# Fitting a minibinder to a cell wall amidase

We begin with a helical minibinder of 74 residues that has no well-defined position on its target. That target is an N-acetylmuramoyl-L-alanine amidase from Bacillota, or possibly one domain of it.

Here is the target: MTINKKQIAYNRSKRTGPIRYIVIHDTGNAGKGANANAHFNYFNGGDRQSSADFFVDNTQVMQVNDYNTYYTWHCGDGAGKYGISNANSIGIEICVNSDGNYDTAFQNAVALTKQLMSELNIPIERVVRHYDASRKNCPASMSNNNWLLWNTFKAQLVVNTEPTSVNDIVWELAHRGIISDSGLWLEKLKKDSNAYWLARKTVKYLQSKGV

And here is the starting design: RRRLRRSDRRDLRIAYDFLNLLGRAGNYFAAIFYDYDVTGDRDRAERRMARYARYDRRRYRAGLRFFYFLYDDD

Every structure and binding outcome you will meet is a computed prediction, with no assay behind it. We compare each variant with the best design so far, which we call the template. Changes are always in the binder.

## 1. Arg2Lys + Ala15Leu

Arg2Lys + Ala15Leu gives a predicted loss against the starting design. One change keeps a positive charge in a loop, and the other enlarges a nonpolar side chain in helix 1. Neither design can be placed reliably on the target, so contacts cannot tell us why. The start remains our template.

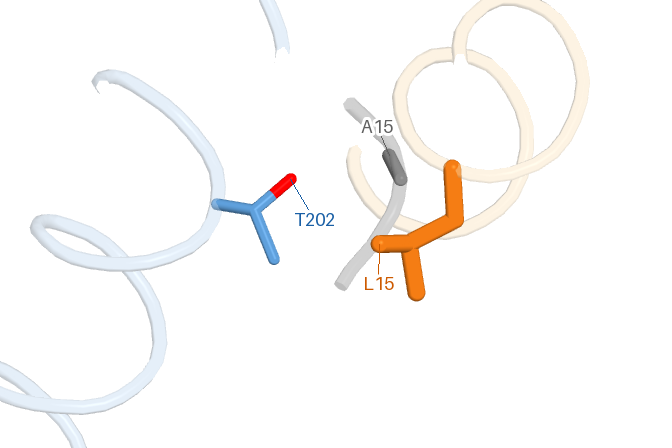
Ala15Leu near target Thr202, with the old binder laid onto the new pose, the old side chain gray, the new one orange and the target residue blue. The close-ups each come from a single predicted structure, whose polar contacts are dashed; some don't hold up in repeat predictions, and the text doesn't count them.

## 2. Asn27Arg + Phe66Ser

With Asn27Arg + Phe66Ser, we get a poorer predicted binder. Helix 2 gains a positive charge, and helix 4 gives up an aromatic ring. Losing nonpolar surface might matter, but again we have no dependable interface to inspect. We keep neither change.

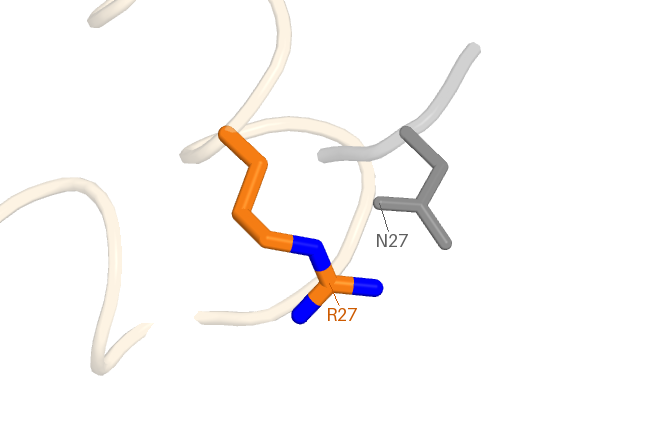
Asn27Arg, with the old binder laid onto the new pose and no target residue close enough to draw.

## 3. Leu19Phe + Gly40Arg

Leu19Phe + Gly40Arg brings a large predicted gain. The binder now takes up a definite position, with Phe19 of helix 1 nestled among target Leu173, Ile178, Ile179, Trp185, Ala199 and Thr202. This pocket is mostly hydrophobic, and a broad, rigid ring plausibly fills it better than leucine does.

Binder Arg40, in a loop, makes no lasting contact here. That points toward Phe19, although the changes arrive together and we cannot divide the credit. Both enter the template.

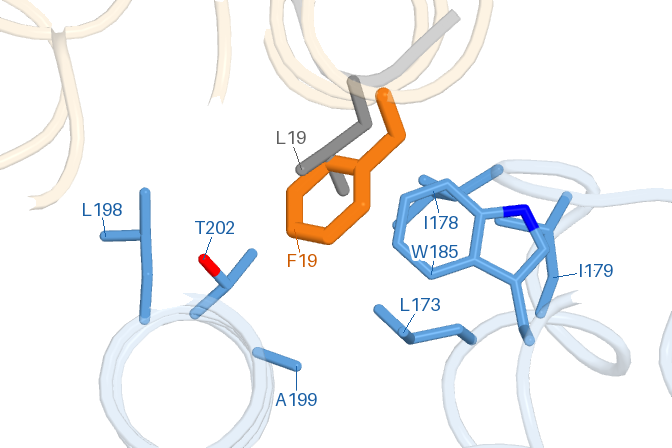
Leu19Phe among target Leu173, Ile178, Ile179, Trp185, Leu198, Ala199 and Thr202.

## 4. Phe19Leu + Asn27Ser

The Phe19Leu + Asn27Ser variant is expected to be a much weaker binder. Of the pocket that surrounds the ring, leucine reaches only target Thr202. Binder Asn27 hydrogen-bonds to target Lys188 and Asp192, whereas the shorter serine bonds to target Asn194.

The whole binder shifts, too. Its Arg2 and Leu70 find new contacts, but its Asp37 leaves target Trp197 and its Phe66 leaves target Leu198. An underfilled pocket is a reasonable explanation, though the serine may contribute. The template stands.

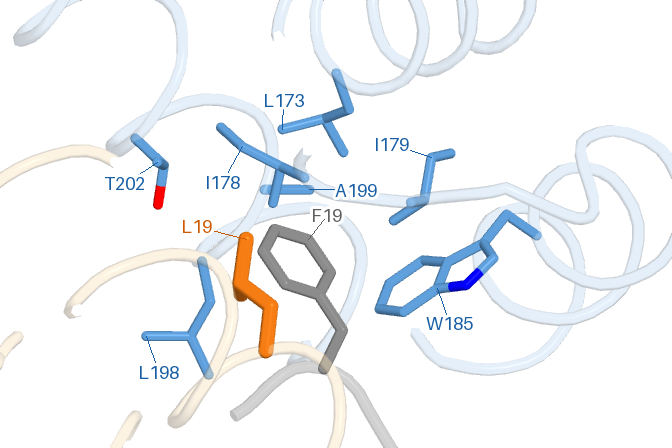
Phe19Leu with target Leu173, Ile178, Ile179, Trp185, Leu198, Ala199 and Thr202.

## 5. Leu22Gly + Tyr28Asp

Leu22Gly + Tyr28Asp makes a better predicted binder. Neither position holds a steady contact with the target, before or after, and binder Asn27 even loses its hydrogen bond to target Asp192. So the contacts do not explain the result. Perhaps glycine eases the turn of its loop, or aspartate suits that face of helix 2. We carry both forward.

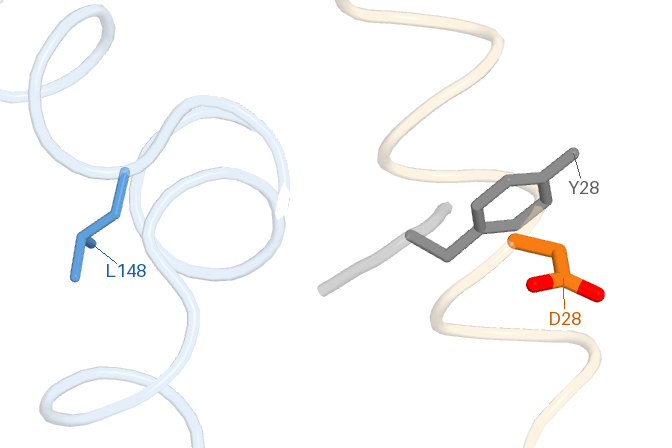
Tyr28Asp, shown with target Leu148.

## 6. Tyr34Leu + Asp37Leu

For Tyr34Leu + Asp37Leu, the result is a large predicted loss. In the template, both helix 2 residues lie against target Trp197, and Asp37 also forms a salt bridge with target Lys201. With the leucines, the binder has no reliable placement. Leucine offers neither a ring for the tryptophan nor a charge for the lysine, which suggests that this patch needs more than hydrophobicity. We set the pair aside.

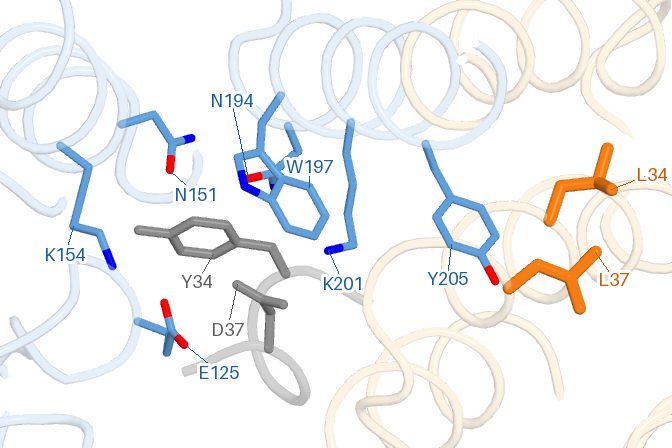
Tyr34Leu + Asp37Leu laid onto the template's pose, with target residues including Asn194, Trp197 and Lys201.

## 7. Phe19Ala + Tyr34Phe

Phe19Ala + Tyr34Phe is a far poorer predicted binder, so the template stays. Alanine leaves just a methyl group where the ring meets target Leu173, Trp185 and their neighbors. At binder position 34, beside target Trp197, only a hydroxyl is removed. The variant has no settled position, and the emptied pocket seems the likelier cause.

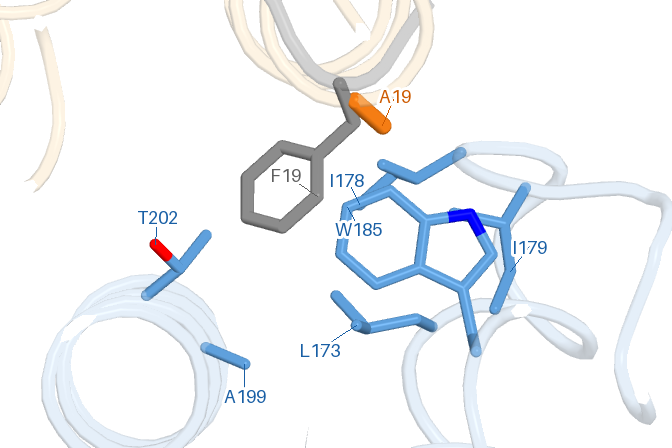
Phe19Ala laid onto the template's pose, amid target Leu173, Ile178, Ile179, Trp185, Ala199 and Thr202.

## 8. Tyr34Phe + Asp37Glu

Tyr34Phe + Asp37Glu yields a predicted gain and becomes the template. Binder Phe34 keeps tyrosine's contact with target Trp197 and adds target Ala155 and Val158. Binder Glu37 preserves both the Trp197 contact and the salt bridge to target Lys201, while also reaching Val158. Nearby, binder Val38 now meets target Lys154.

Shedding the hydroxyl may let the ring settle onto nonpolar surface, while the longer acid adds reach without sacrificing charge. Either could be responsible. Seeing Phe34 tolerated here also deepens our suspicion of Ala19 in variant 7.

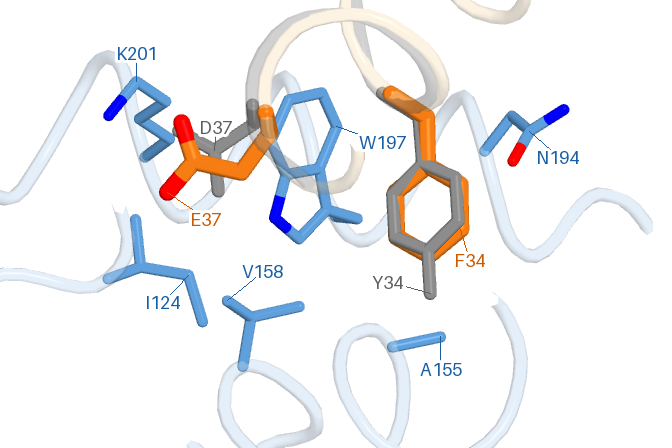
Tyr34Phe + Asp37Glu, with the old binder laid onto the new pose, beside target residues including Ala155, Val158, Trp197 and Lys201.

## 9. Leu12Tyr + Phe34Glu

With Leu12Tyr + Phe34Glu, we expect a much weaker binder. The template's Leu12 rests against target Arg176, Ile178 and Val211, and its Phe34 against target Ala155, Val158 and Trp197. The variant cannot be placed with any certainty. Tyrosine may crowd the first site, and glutamate would put a charge on the nonpolar second one. Neither is kept.

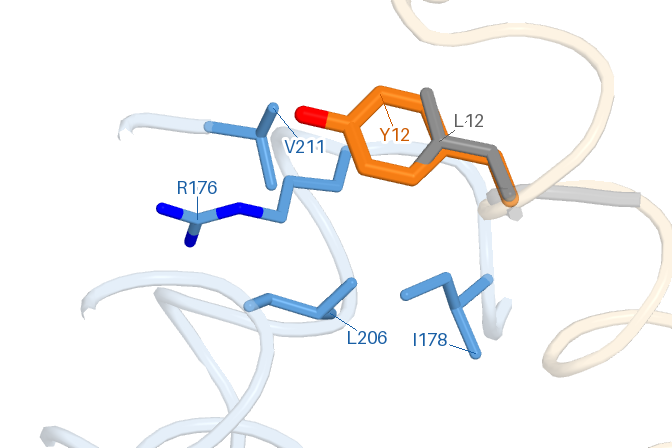
Leu12Tyr with target Arg176, Ile178, Leu206 and Val211.

## 10. Tyr16Leu + Phe69Arg

Tyr16Leu + Phe69Arg produces a large predicted loss. In the template, Tyr16 touches target Ile178. Over in helix 4, Phe69 lies against target Tyr205 and Leu206, and its backbone hydrogen-bonds to that tyrosine. Once both rings are replaced, no convincing arrangement remains. Lost packing at either site could account for this, and the template is unchanged.

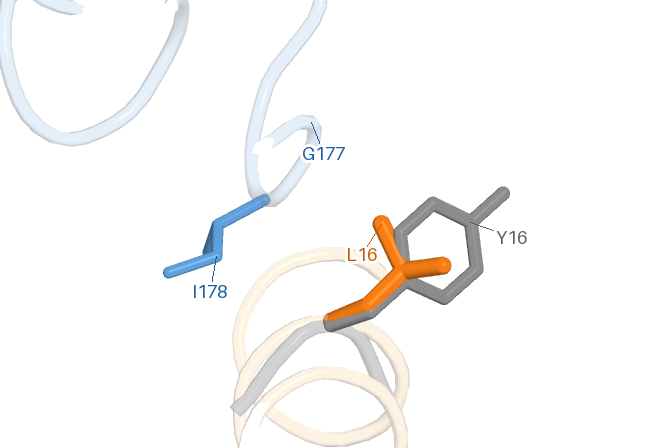
Tyr16Leu laid onto the template's pose, near target Gly177 and Ile178.

## 11. Asp8Leu + Phe34Leu

Asp8Leu + Phe34Leu is expected to be a weaker binder. Binder position 8 touches target Val211 with either side chain. At position 34, leucine holds on to target Trp197 but loses Ala155 and Val158, suggesting that it cannot span the patch as the ring does. Binder Asn27, Phe69 and Leu70 pick up contacts elsewhere, apparently without making up the difference. We stay with the template.

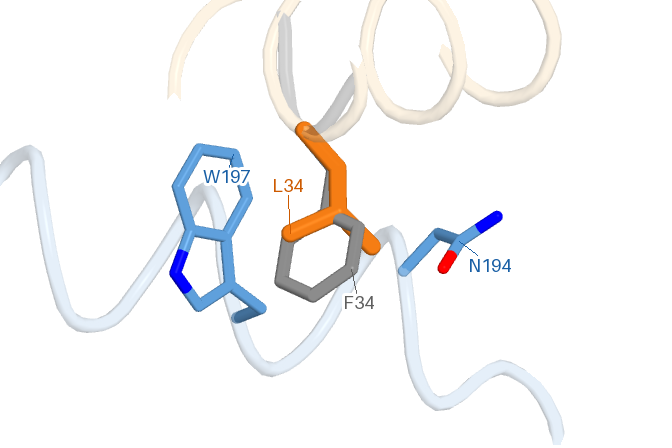
Phe34Leu beside target Asn194 and Trp197, with the old binder laid onto the new pose.

## 12. Phe18Lys + Phe69Ser

Phe18Lys + Phe69Ser leaves us with a much poorer predicted binder. The template's Phe18 covers target Leu198, while its Phe69 covers target Tyr205 and Leu206. With charged lysine and small, polar serine in their places, the binder's position becomes uncertain. Neither seems a good substitute for a ring on hydrophobic surface, though we cannot say which costs more. Both are dropped.

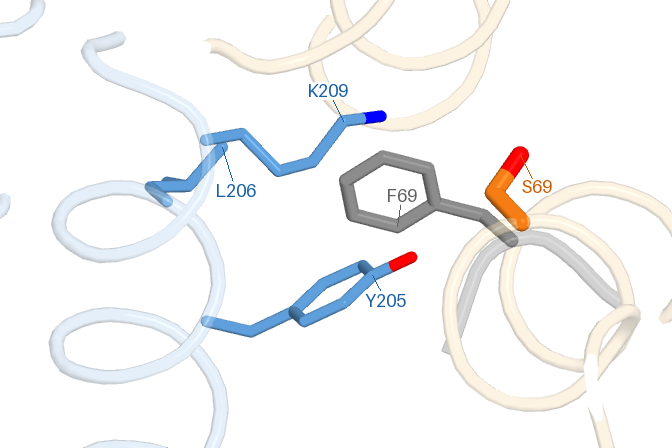
Phe69Ser laid onto the template's pose, with target Tyr205, Leu206 and Lys209.

## 13. Val38Leu + Phe66Thr

From Val38Leu + Phe66Thr comes a large predicted loss, and the template holds. Binder Val38 sits against target Lys154 and Ala155, and binder Phe66 against target Leu198 and Thr202. The variant has no trustworthy interface to compare with that. Leucine might be too bulky at the first site, or threonine too short and polar at the second.

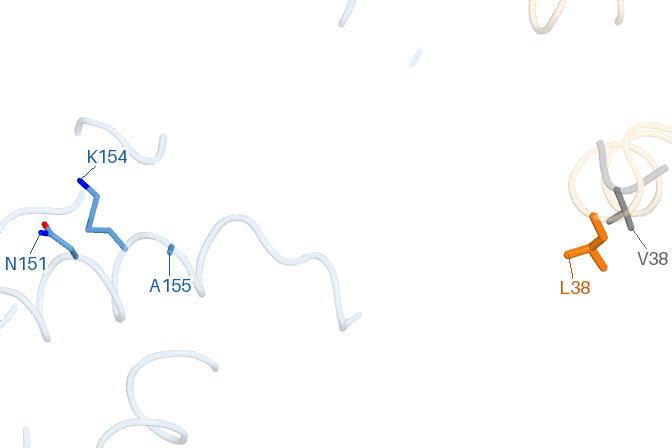
Val38Leu near target Asn151, Lys154 and Ala155.

## 14. Phe34Met + Phe69Glu

We expect Phe34Met + Phe69Glu to be a far weaker binder. Flexible methionine replaces the ring beside target Trp197, glutamate replaces the ring on target Tyr205 and Leu206, and the binder loses its defined position. We keep the template.

Arginine, serine and glutamate at binder position 69 have now all accompanied large predicted losses. Each comes with another change, but the pattern suggests a need for nonpolar bulk there.

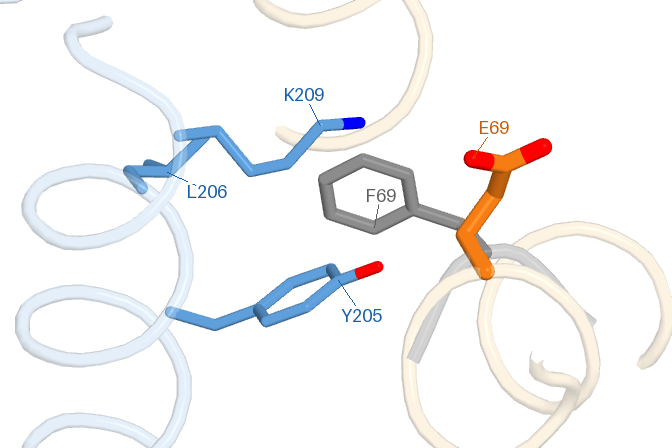
Phe69Glu laid onto the template's pose, beside target Tyr205, Leu206 and Lys209.

## 15. Arg5Phe + Phe34Tyr

Arg5Phe + Phe34Tyr results in a predicted loss and is not carried forward. Binder Arg5 only grazes target Lys209, and phenylalanine there finds no regular partner. Binder Tyr34 retains target Trp197 but gives up Ala155 and Val158. Elsewhere, binder Val38 leaves target Lys154, while binder Leu70 gains target Lys201 and Tyr205.

Notice that this undoes much of the packing added in variant 8, even with Glu37 still present. The hydroxyl probably suits this patch poorly, although removing the arginine may also matter.

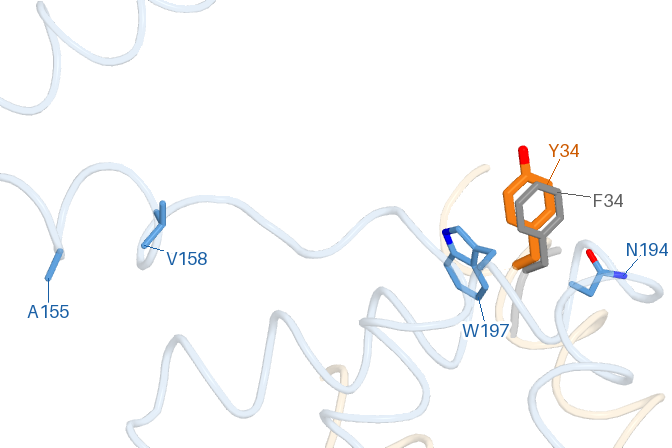
Phe34Tyr with target Ala155, Val158, Asn194 and Trp197.

## 16. Arg5Val + Asp8Leu

Arg5Val + Asp8Leu is a much poorer predicted binder. Position 5 trades its glancing contact with target Lys209 for target Leu149, and position 8 keeps target Val211 while adding Thr152. Binder Arg1 and Leu4 also find new partners.

Meanwhile, binder Phe34 loses target Val158, and binder Val38 loses target Lys154. The new contacts near the binder's N-terminus may come at the expense of the fit along helix 2. We keep neither change.

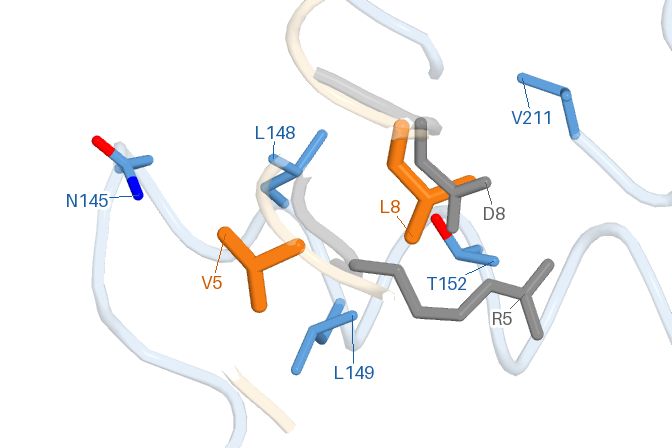
Arg5Val + Asp8Leu, with the old binder laid onto the new pose, near target residues including Leu149, Thr152 and Val211.

## What this target wants

The best design overall is variant 8, a far better predicted binder than the start, with a confidently modelled interface. It carries Leu19Phe + Leu22Gly + Tyr28Asp + Tyr34Phe + Asp37Glu + Gly40Arg.

Here is its sequence: RRRLRRSDRRDLRIAYDFFNLGGRAGNDFAAIFFDYEVTRDRDRAERRMARYARYDRRRYRAGLRFFYFLYDDD

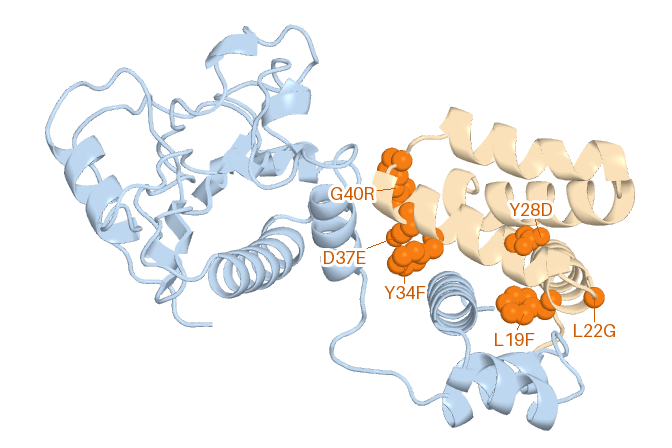
The whole final complex, with the target pale blue, the binder pale orange and the side chains that differ from the start as orange spheres.

Because the changes come in pairs, our lessons about single positions are inferences. The predictions favor an interface built on phenylalanines. Binder Phe19 fills the hydrophobic pocket around target Ile178 and Trp185, and binder Phe34 spans target Ala155, Val158 and Trp197. Binder Phe18, Phe66 and Phe69 cover the target helix from Leu198 to Leu206, with further packing from binder Leu12, Tyr16 and Val38.

Around that core, the predictions favor complementary charges, especially an acid at binder position 37 facing target Lys201. In the final model, binder Asp11 and Asp73 also pair with target Lys209, and binder Arg40 with target Glu125.

They argue against shrinking position 19, against leucine, methionine, tyrosine or glutamate at 34, and against polar replacements at 18, 66 and 69. Extra contacts at the edge do not appear to make up for a loosened core. What the predictions favor is rings seated on the target's nonpolar patches, with matching charges around them.